Nanobody design against a DUF86 domain-containing protein

The site on this DUF86 domain-containing protein from Candidatus Berkelbacteria posed a problem of mixed chemistry. Its mostly helical surface placed hydrophobic side chains beside lysine, arginine, aspartate and small polar residues, so a binder had to cover nonpolar surface without stranding polar groups. All structures and binding changes described here were computed, and none was measured.

Target sequence: MKKNDVIFLEDIIEAVEKIEKFCRGFNSRKFYNNDLIQSAVIRQFEILGEAINHLSSEIKEKHSGINWARAVSFRNILIHGYKEIDYQIVWKTVKTDLPTLKSQVKQILTK

Starting nanobody (VHH) sequence: QVQLVESGGGSVQAGGSLRLSCVASGDTDDIAGFGWFRQAPGKEREGVAALTVVLLNTYYADSVKGRFTVSLDNAKNTVYLQMNSLKPEDTALYYCAAILPGYGNVRYEEDYNYWGQGTQVTVSA

Predicted complex (target, then binder):
């Protein structure tokens, strides 16, 4: 594993942890009604995707259980109409996909 | 409020293939992940494969990596387990499970909210 990959893997974990912090104490109803938190969460997904873009192809190929390409393009997955973001999908991702991703990335760093 | 029904189990000779299906019904819009688990006679149930539904991240037990593939057809609310190069030690009752949003991790059996009744897979030498 290249030394620069460690930095970007840590950046992914940090972005996930910031999202978790922003959403602390929220249920889905509060999340859907808070455009400030929504915007902050979306920004962290963009930062996460940029960190993934900096990872070596070697590390991404070695850990193919993580769908790196889908995580990078997550915003495109969210858009169902012209400019609408599907915040129900964002909430689901925050509550299950991200904890799983964080666990997988932490395992990379401990090996 | 979620029902899971597995199918596709059966008997096959070693080296063969089977494809398991798990159809989810009920309040399926909230499902955030799926897992496949198995329990051989006299053994504890173990995780085999899992995926998250939005990012499609997958996890496999070391014993099945490269042989088993989990996939999702979201339009049909169906998760699959493709099992190739089957071995006698793969003989077990295979369970489908679903996880709801709640900071759960698809790797951990205790985080799963709903379970199917299982489908038997038998691999003869």
């Amino acid at each position: 594993m290249k030394k620069n990959d460690v930095i970007f893997l840590e950046d992914i974990i940090e972005a996930v942890e910031k999202i978790e912090k922003f959403c602390r104490g929220f249920n889905s109803r509060k999340f859907y009604n808070n455009d400030l938190i929504q915007s902050a969460v979306i920004r962290q997904f963009e930062i996460l995707g940029e960190a993934i873009n900096h990872l070596s192809s070697e590390i991404k190929e070695k850990h193919s259980g993580i769908n790196w390409a889908r995580a990078v393009s997550f915003r495109n997955i969210l858009i169902h109409g012209y400019k609408e973001i599907d915040y129900q999908i964002v909430w689901k991702t925050v509550k299950t996909d991200l904890p799983t991703l964080k666990s997988q990335v932490k395992q990379i760093l401990t090996k | 409020q979620v029902q899971l029904v597995e199918s596709g189990g059966g008997s096959v000779q070693a080296g063969g293939s089977l494809r398991l299906s798990c159809v989810a019904s009920g309040d399926t819009d909230d499902i955030a992940g799926f897992g496949w688990f198995r329990q051989a006679p006299g053994k504890e149930r173990e995780g085999v494969a899992a995926l998250t539904v939005v990012l499609l991240n997958t996890y496999y037990a070391d014993s099945v990596k490269g042989r088993f593939t989990v996939s999702l057809d979201n339009a049909k609310n169906t998760v699959y387990l493709q099992m190739n190069s089957l071995k006698p030690e793969d003989t077990a009752l295979y369970y489908c499970a679903a996880i709801l949003p709640g900071y759960g991790n698809v790797r951990y059996e205790e985080d799963y909210n709903y379970w199917g009744q299982g489908t038997q897979v038998t691999v003869s030498a």

Numbering runs sequentially along each chain and follows no antibody scheme. Initially, the binder's CDR1 lay against target Lys92 and Thr96, CDR2 reached from Gly65 to the surface around Phe74 and Asp97, and CDR3 ran from Lys95 to Ser103. Each variant was compared with the parent sequence, meaning the best design up to that point.

1. With isoleucine in place of Leu55 and phenylalanine in place of Leu56, both in CDR2, the binder was predicted to underperform the parent sequence by a wide margin. Leu55 had rested against target Phe74, Thr93 and Asp97, with a backbone hydrogen bond to Asp97, while Leu56 had touched Arg70. The variant could not be placed reliably. Isoleucine's branching near the backbone may have spoiled the fit, but neither swap was tested alone.

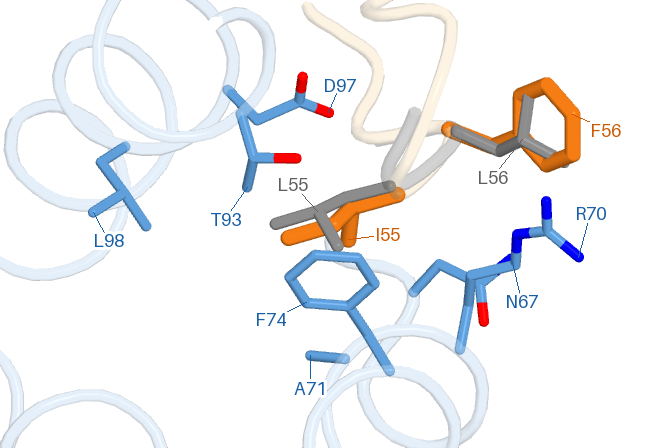
Isoleucine for Leu55 and phenylalanine for Leu56 near target Arg70, Phe74 and Asp97, with old side chains gray, new ones orange and target residues blue. Here and below, any dashes link polar atoms that lie close in one sampled model; only those that persist from model to model count as bonds in the text.

2. For asparagine in place of Tyr103 and isoleucine in place of Val106, in CDR3, the computed verdict was an equivalent binder. Tyr103 had lain against target Val94, Lys95 and Pro99, with a backbone hydrogen bond to Lys95, whereas asparagine found no lasting partner. Ile106 settled against target Thr100, which valine had only grazed. Either the tyrosine contributed little or the isoleucine compensated.

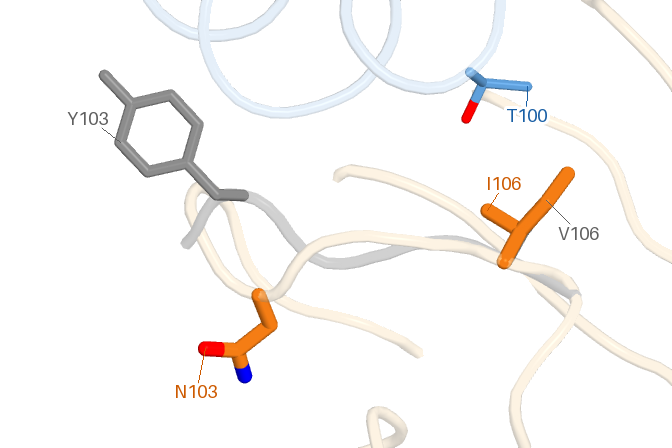
Asparagine for Tyr103 and isoleucine for Val106, with target Thr100 drawn and the old binder laid onto the new pose.

3. With glutamine in place of Leu55 and aspartate in place of Asn57, the modelled association seemed to deteriorate sharply. Asn57 had touched target Ile66 and hydrogen-bonded to Gln104 and the Asn67 backbone. No dependable pose emerged. Aspartate lacks asparagine's side-chain hydrogen-bond donor, and glutamine is a polar neighbor for target Phe74, so either could have been responsible.

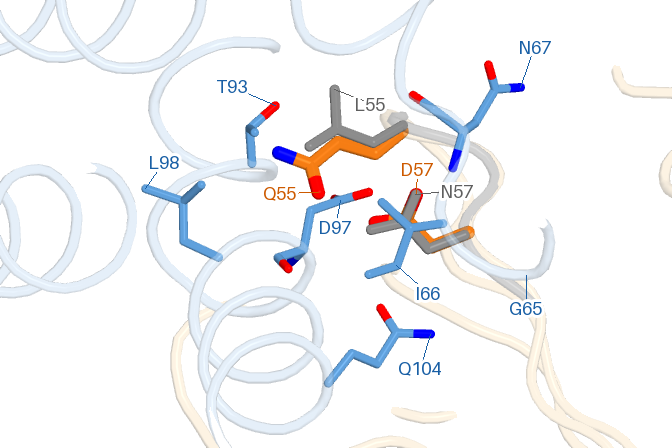
Glutamine for Leu55 and aspartate for Asn57, laid onto the earlier pose near target Ile66, Asn67, Asp97 and Gln104.

4. My read on tyrosine in place of Asn105 and serine in place of Arg107 was a probable loss in predicted affinity. Both original CDR3 residues had hydrogen-bonded to target Ser103. Tyr105 leaned on target Pro99 instead, and the short serine made no consistent contact. The new ring contact apparently did not repay the lost polar bonds.

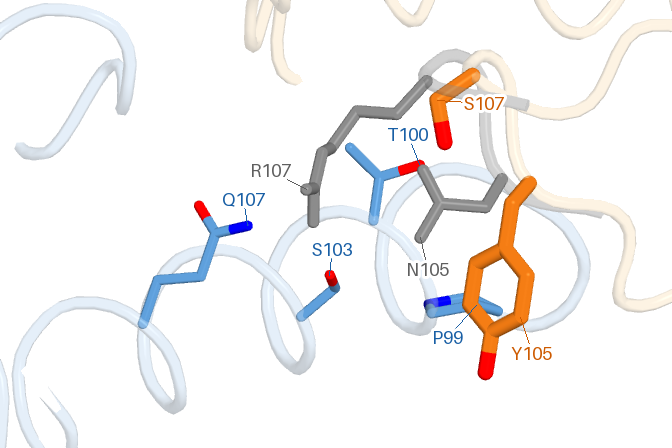
Tyrosine for Asn105 and serine for Arg107 near target Pro99, Thr100, Ser103 and Gln107.

5. Glycine in place of Leu56 was predicted to be neutral for binding. Leucine's contact with target Arg70 gave way to glancing approaches to Gly65, Asn67, Arg70 and Asp97, and binder Val54 lost its packing against Asp97. Since the whole side chain could go, it probably contributed little.

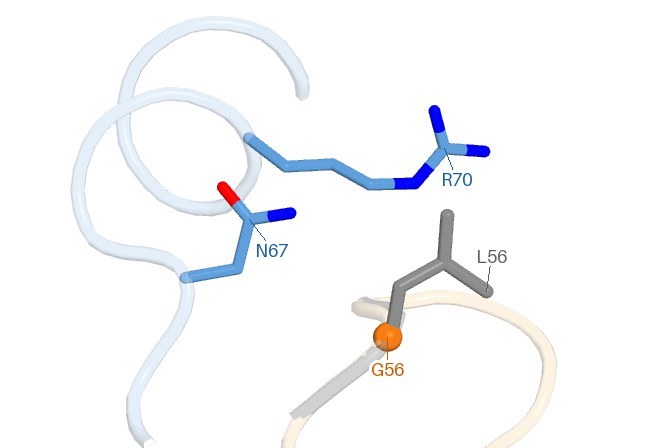
Glycine for Leu56 beside target Asn67 and Arg70.

6. All told, the variant with tyrosine in place of Asp29, in CDR1, and tryptophan in place of Leu56 was expected to bind more weakly. Asp29 had hydrogen-bonded to target Lys92 through its backbone, and Leu56 had met Arg70. The variant's placement was too uncertain to show whether either ring caused crowding.

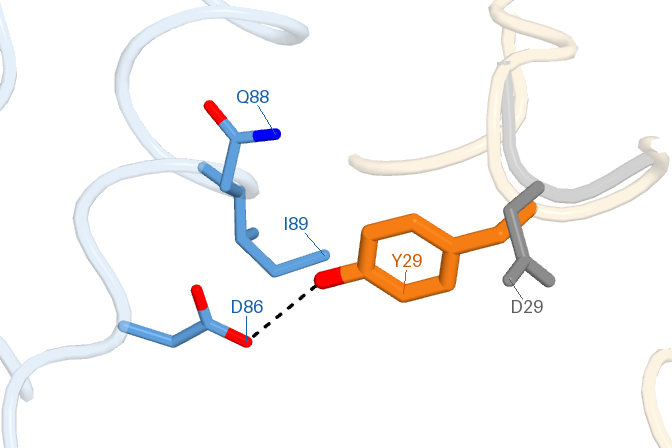
Tyrosine for Asp29 near target Asp86, Gln88 and Ile89.

7. With leucine in place of Ile31 and tyrosine in place of Leu56, the binder matched the parent sequence in predicted binding. Leu31 kept the CDR1 backbone hydrogen bond to target Lys92, and Tyr56 kept the contact with Arg70, although binder Tyr103 lost touch with Pro99. A backbone bond can survive a change of side chain, and position 56 apparently had room for a ring.

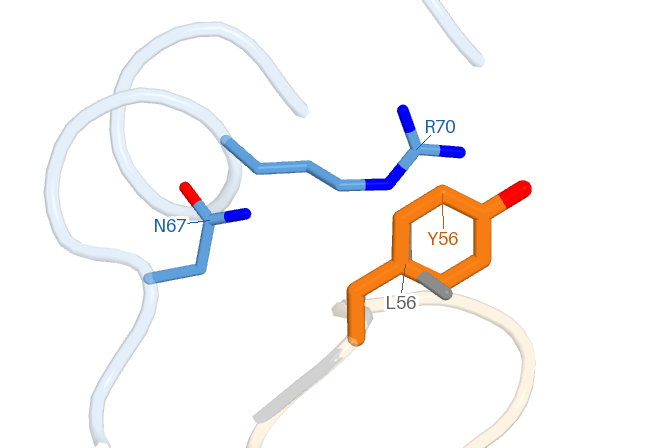
Tyrosine for Leu56 beside target Asn67 and Arg70.

8. For leucine in place of Ala32, in CDR1, the computed verdict was an improved binder. Like alanine, leucine touched target Lys92 and Thr96, but it plausibly covered more of the lysine's carbon chain and the threonine's methyl group. Binder Asn105 gained contact with Thr100 and a hydrogen bond to the Pro99 backbone. Binder Ile31 lost its bond to Lys92, and Val54 its packing against Lys92 and Asp97. This variant became the parent sequence.

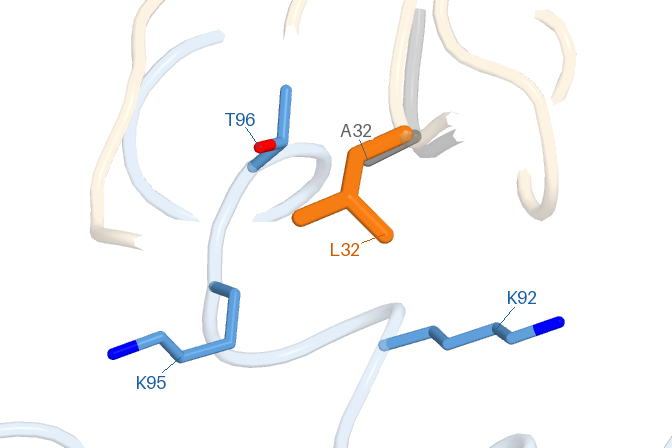
Leucine for Ala32 among target Lys92, Lys95 and Thr96.

9. With aspartate in place of Asn105 and histidine in place of Arg107, the modelled association seemed to improve. Asp105 kept a hydrogen bond to target Ser103 and rested on Pro99, giving up asparagine's bonds to Thr100 and the Pro99 backbone. His107 traded arginine's bonds to target Ser103 and Gln107 for packing against Thr100 and Gln104. A compact ring may have fitted better than a long, flexible cation, though the credit could not be divided. Both swaps were carried forward.

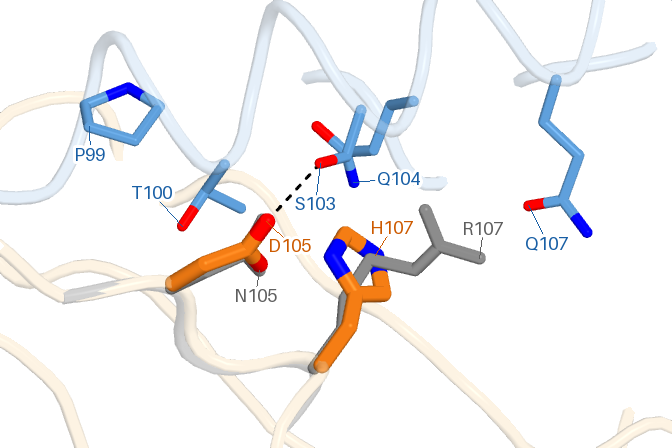
Aspartate for Asn105 and histidine for Arg107 near target Pro99, Thr100, Ser103 and Gln104.

10. I read phenylalanine in place of Asp29 and glycine in place of Tyr103 as a probable gain in predicted affinity. Phe29 kept the backbone bond to target Lys92 and added packing against Gln88 and Lys92. Gly103 gave up tyrosine's contacts with Val94 and Lys95, merely brushing Lys95 and Thr96, and binder Leu32 lost contact with Lys95. Binder Gly104, however, gained a backbone hydrogen bond to Thr96. The new ring, a closer CDR3 backbone, or both may have helped, and both swaps were kept.

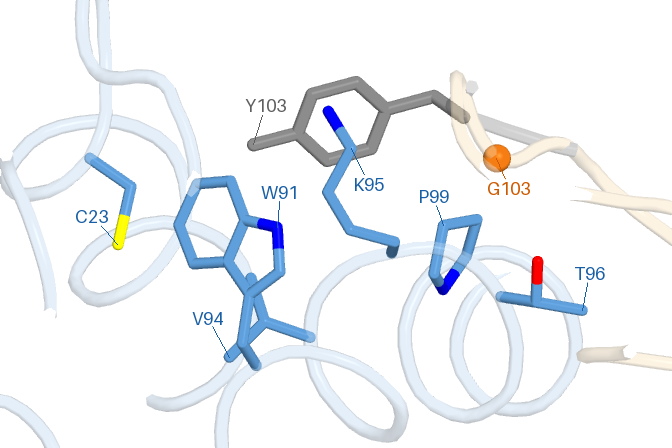
Glycine for Tyr103 near target Val94, Lys95, Thr96 and Pro99.

11. Together, isoleucine in place of Leu32 and glutamate in place of Asp105 were predicted to be severely detrimental. Leu32 had covered target Lys92 and Thr96, and Asp105 had met Pro99 and Ser103, but the variant yielded no trustworthy pose. Both swaps preserved chemical class, suggesting that branching or reach mattered at one position at least.

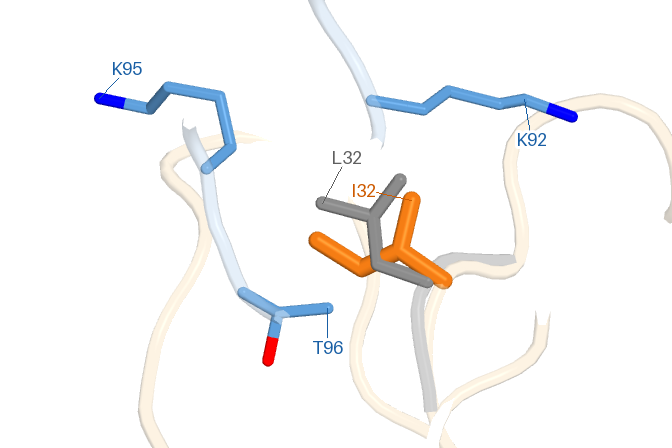
Isoleucine for Leu32 among target Lys92, Lys95 and Thr96.

12. All told, glycine in place of Leu56, now on the updated parent sequence, was expected to bind no differently. Glycine only skimmed target Gly65, Asn67 and Asp97, while binder Leu55 picked up the contact with Arg70. Leu56 again looked dispensable, though it stayed in the parent sequence.

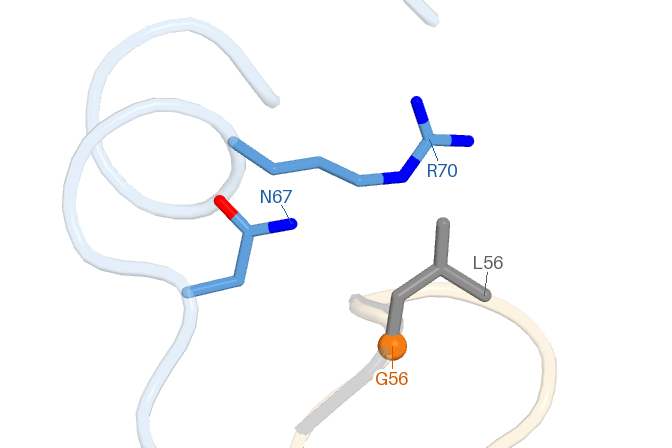
Glycine for Leu56 next to target Asn67 and Arg70.

13. With methionine in place of Phe34, in CDR1, the binder was predicted to perform on a par with the parent sequence. Neither residue touched the target consistently, so exchanging these hydrophobic side chains presumably left the interface undisturbed.

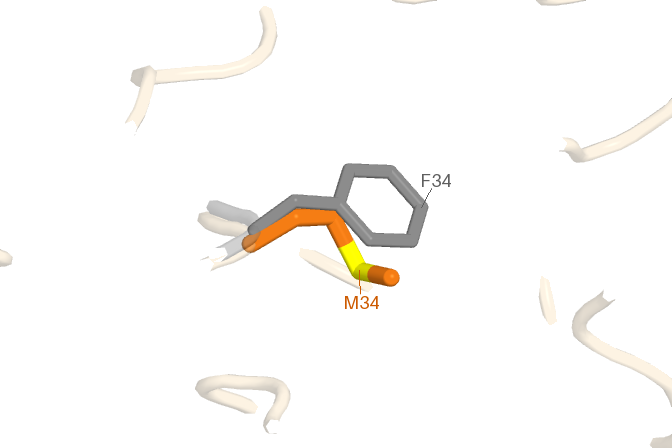
Methionine for Phe34, with no target residue close enough to draw.

14. For threonine in place of Leu56 and glutamate in place of Gly103, the computed verdict was a badly impaired binder. Thr56 retained contact with target Arg70 and added a hydrogen bond to Asn67. Glu103 lay against target Lys95, but binder Gly104 lost its backbone bond to Thr96. Given the tolerance seen at position 56, glutamate was the likelier cause, perhaps by displacing the loop despite its favorable charge.

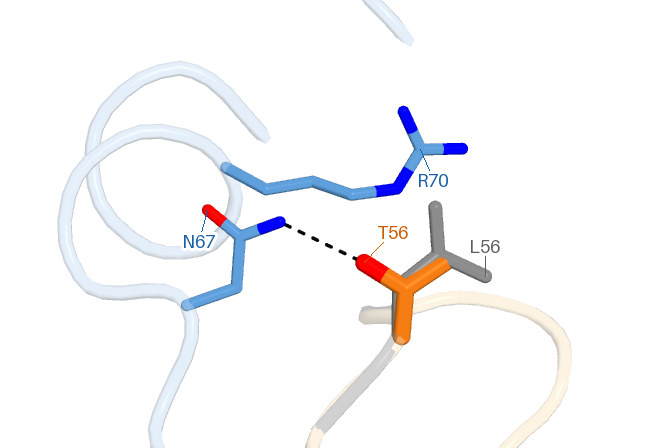
Threonine for Leu56 beside target Asn67 and Arg70.

15. With aspartate in place of Val54, in CDR2, the modelled association seemed to worsen drastically. Valine had nestled against target Phe74 and Ile89, with a backbone hydrogen bond to Arg70. Aspartate held no stable contact, and the binder adopted a different pose. Burying a carboxylate against hydrophobic residues, close to target Asp97, was probably too costly.

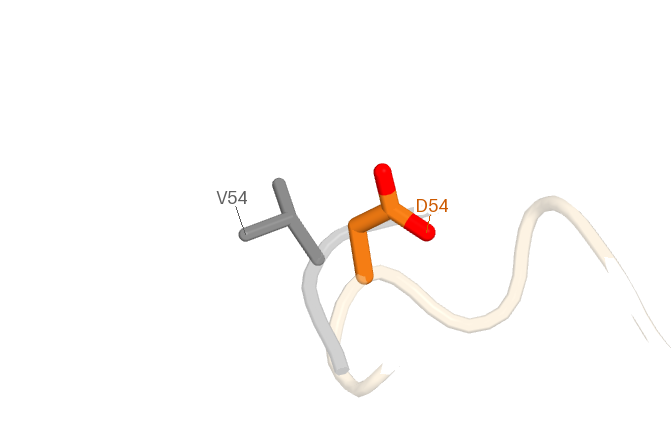
Aspartate for Val54, with the old binder laid onto the new pose and no target residue close enough to draw.

16. My read on glycine in place of Pro101 and asparagine in place of Asp111, both in CDR3, was a likely gain in predicted affinity. Neither old residue had a persistent target contact in the parent sequence; Gly101 just grazed Lys95, and Asn111 made none. Binder Gly102 gained a backbone hydrogen bond to target Lys95, and His107 gained a bond to Ser103 while losing contact with Thr100. Removing proline may have let the loop settle, although the charge change could also have contributed. Both swaps entered the parent sequence.

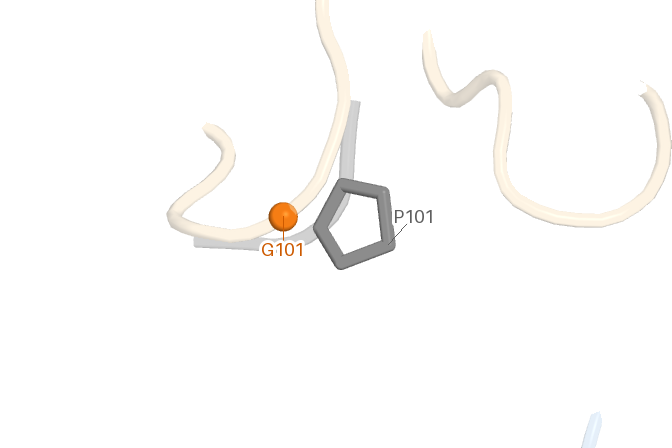
Glycine for Pro101, with no target residue near enough to be shown.

17. Tryptophan in place of Phe29 with tyrosine in place of Asp105 was predicted to be strongly detrimental. Trp29 kept its contacts with target Lys92 but shifted from Gln88 to Ile89. Tyr105 still touched Pro99 but lost the hydrogen bond to Ser103, and binder His107 came away from Gln104. Tyr105 had also forfeited that bond in variant 4, which cast suspicion on it without clearing the tryptophan.

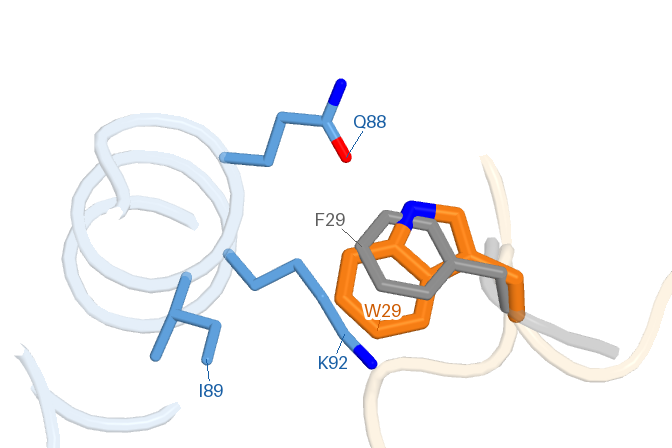
Tryptophan for Phe29 near target Gln88, Ile89 and Lys92.

Variant 16 was the best design overall, with a confidently modelled interface and much stronger predicted binding than the start. It carried Phe29, Leu32, Gly101, Gly103, Asp105, His107 and Asn111.

Final sequence: QVQLVESGGGSVQAGGSLRLSCVASGDTFDILGFGWFRQAPGKEREGVAALTVVLLNTYYADSVKGRFTVSLDNAKNTVYLQMNSLKPEDTALYYCAAILGGGGDVHYEENYNYWGQGTQVTVSA

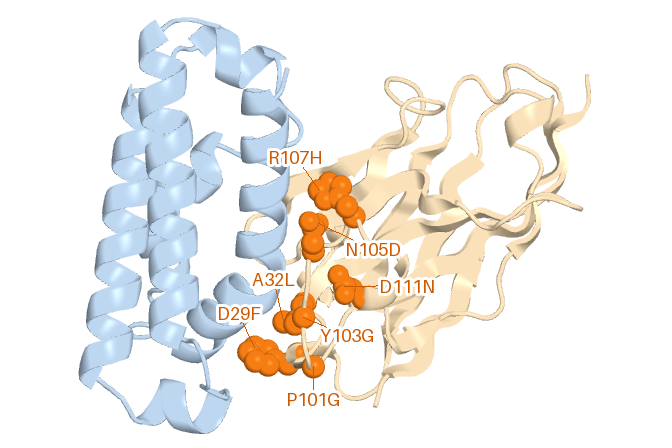
The final complex, with the target pale blue, the binder pale orange and side chains that differ from the start as orange spheres.

The predictions favored a hydrophobic CDR2 center, with binder Val54 and Leu55 against target Phe74, Ile89 and Thr93. Around it, binder Thr52 hydrogen-bonded to Asp97, and Asn57 and Thr58 to the Gly65 to Asn67 loop and Gln104. In CDR1, they favored leucine at 32 over target Lys92 and Thr96, the only gain traced to a single swap, and phenylalanine at 29 against Gln88 and Lys92. In CDR3, they favored glycines at 101 and 103, with neighboring backbone groups bonding to target Lys95 and Thr96, and compact polar residues at 105 and 107 reaching Ser103. Binder position 56 accepted both glycine and tyrosine.

The clearest thing to avoid was aspartate at binder position 54. The predictions also disfavored isoleucine at 32 or 55, glutamine at 55, aspartate at 57, glutamate at 103 or 105, tyrosine at 105, serine at 107 and rings larger than phenylalanine at 29, though each was tested only alongside another swap.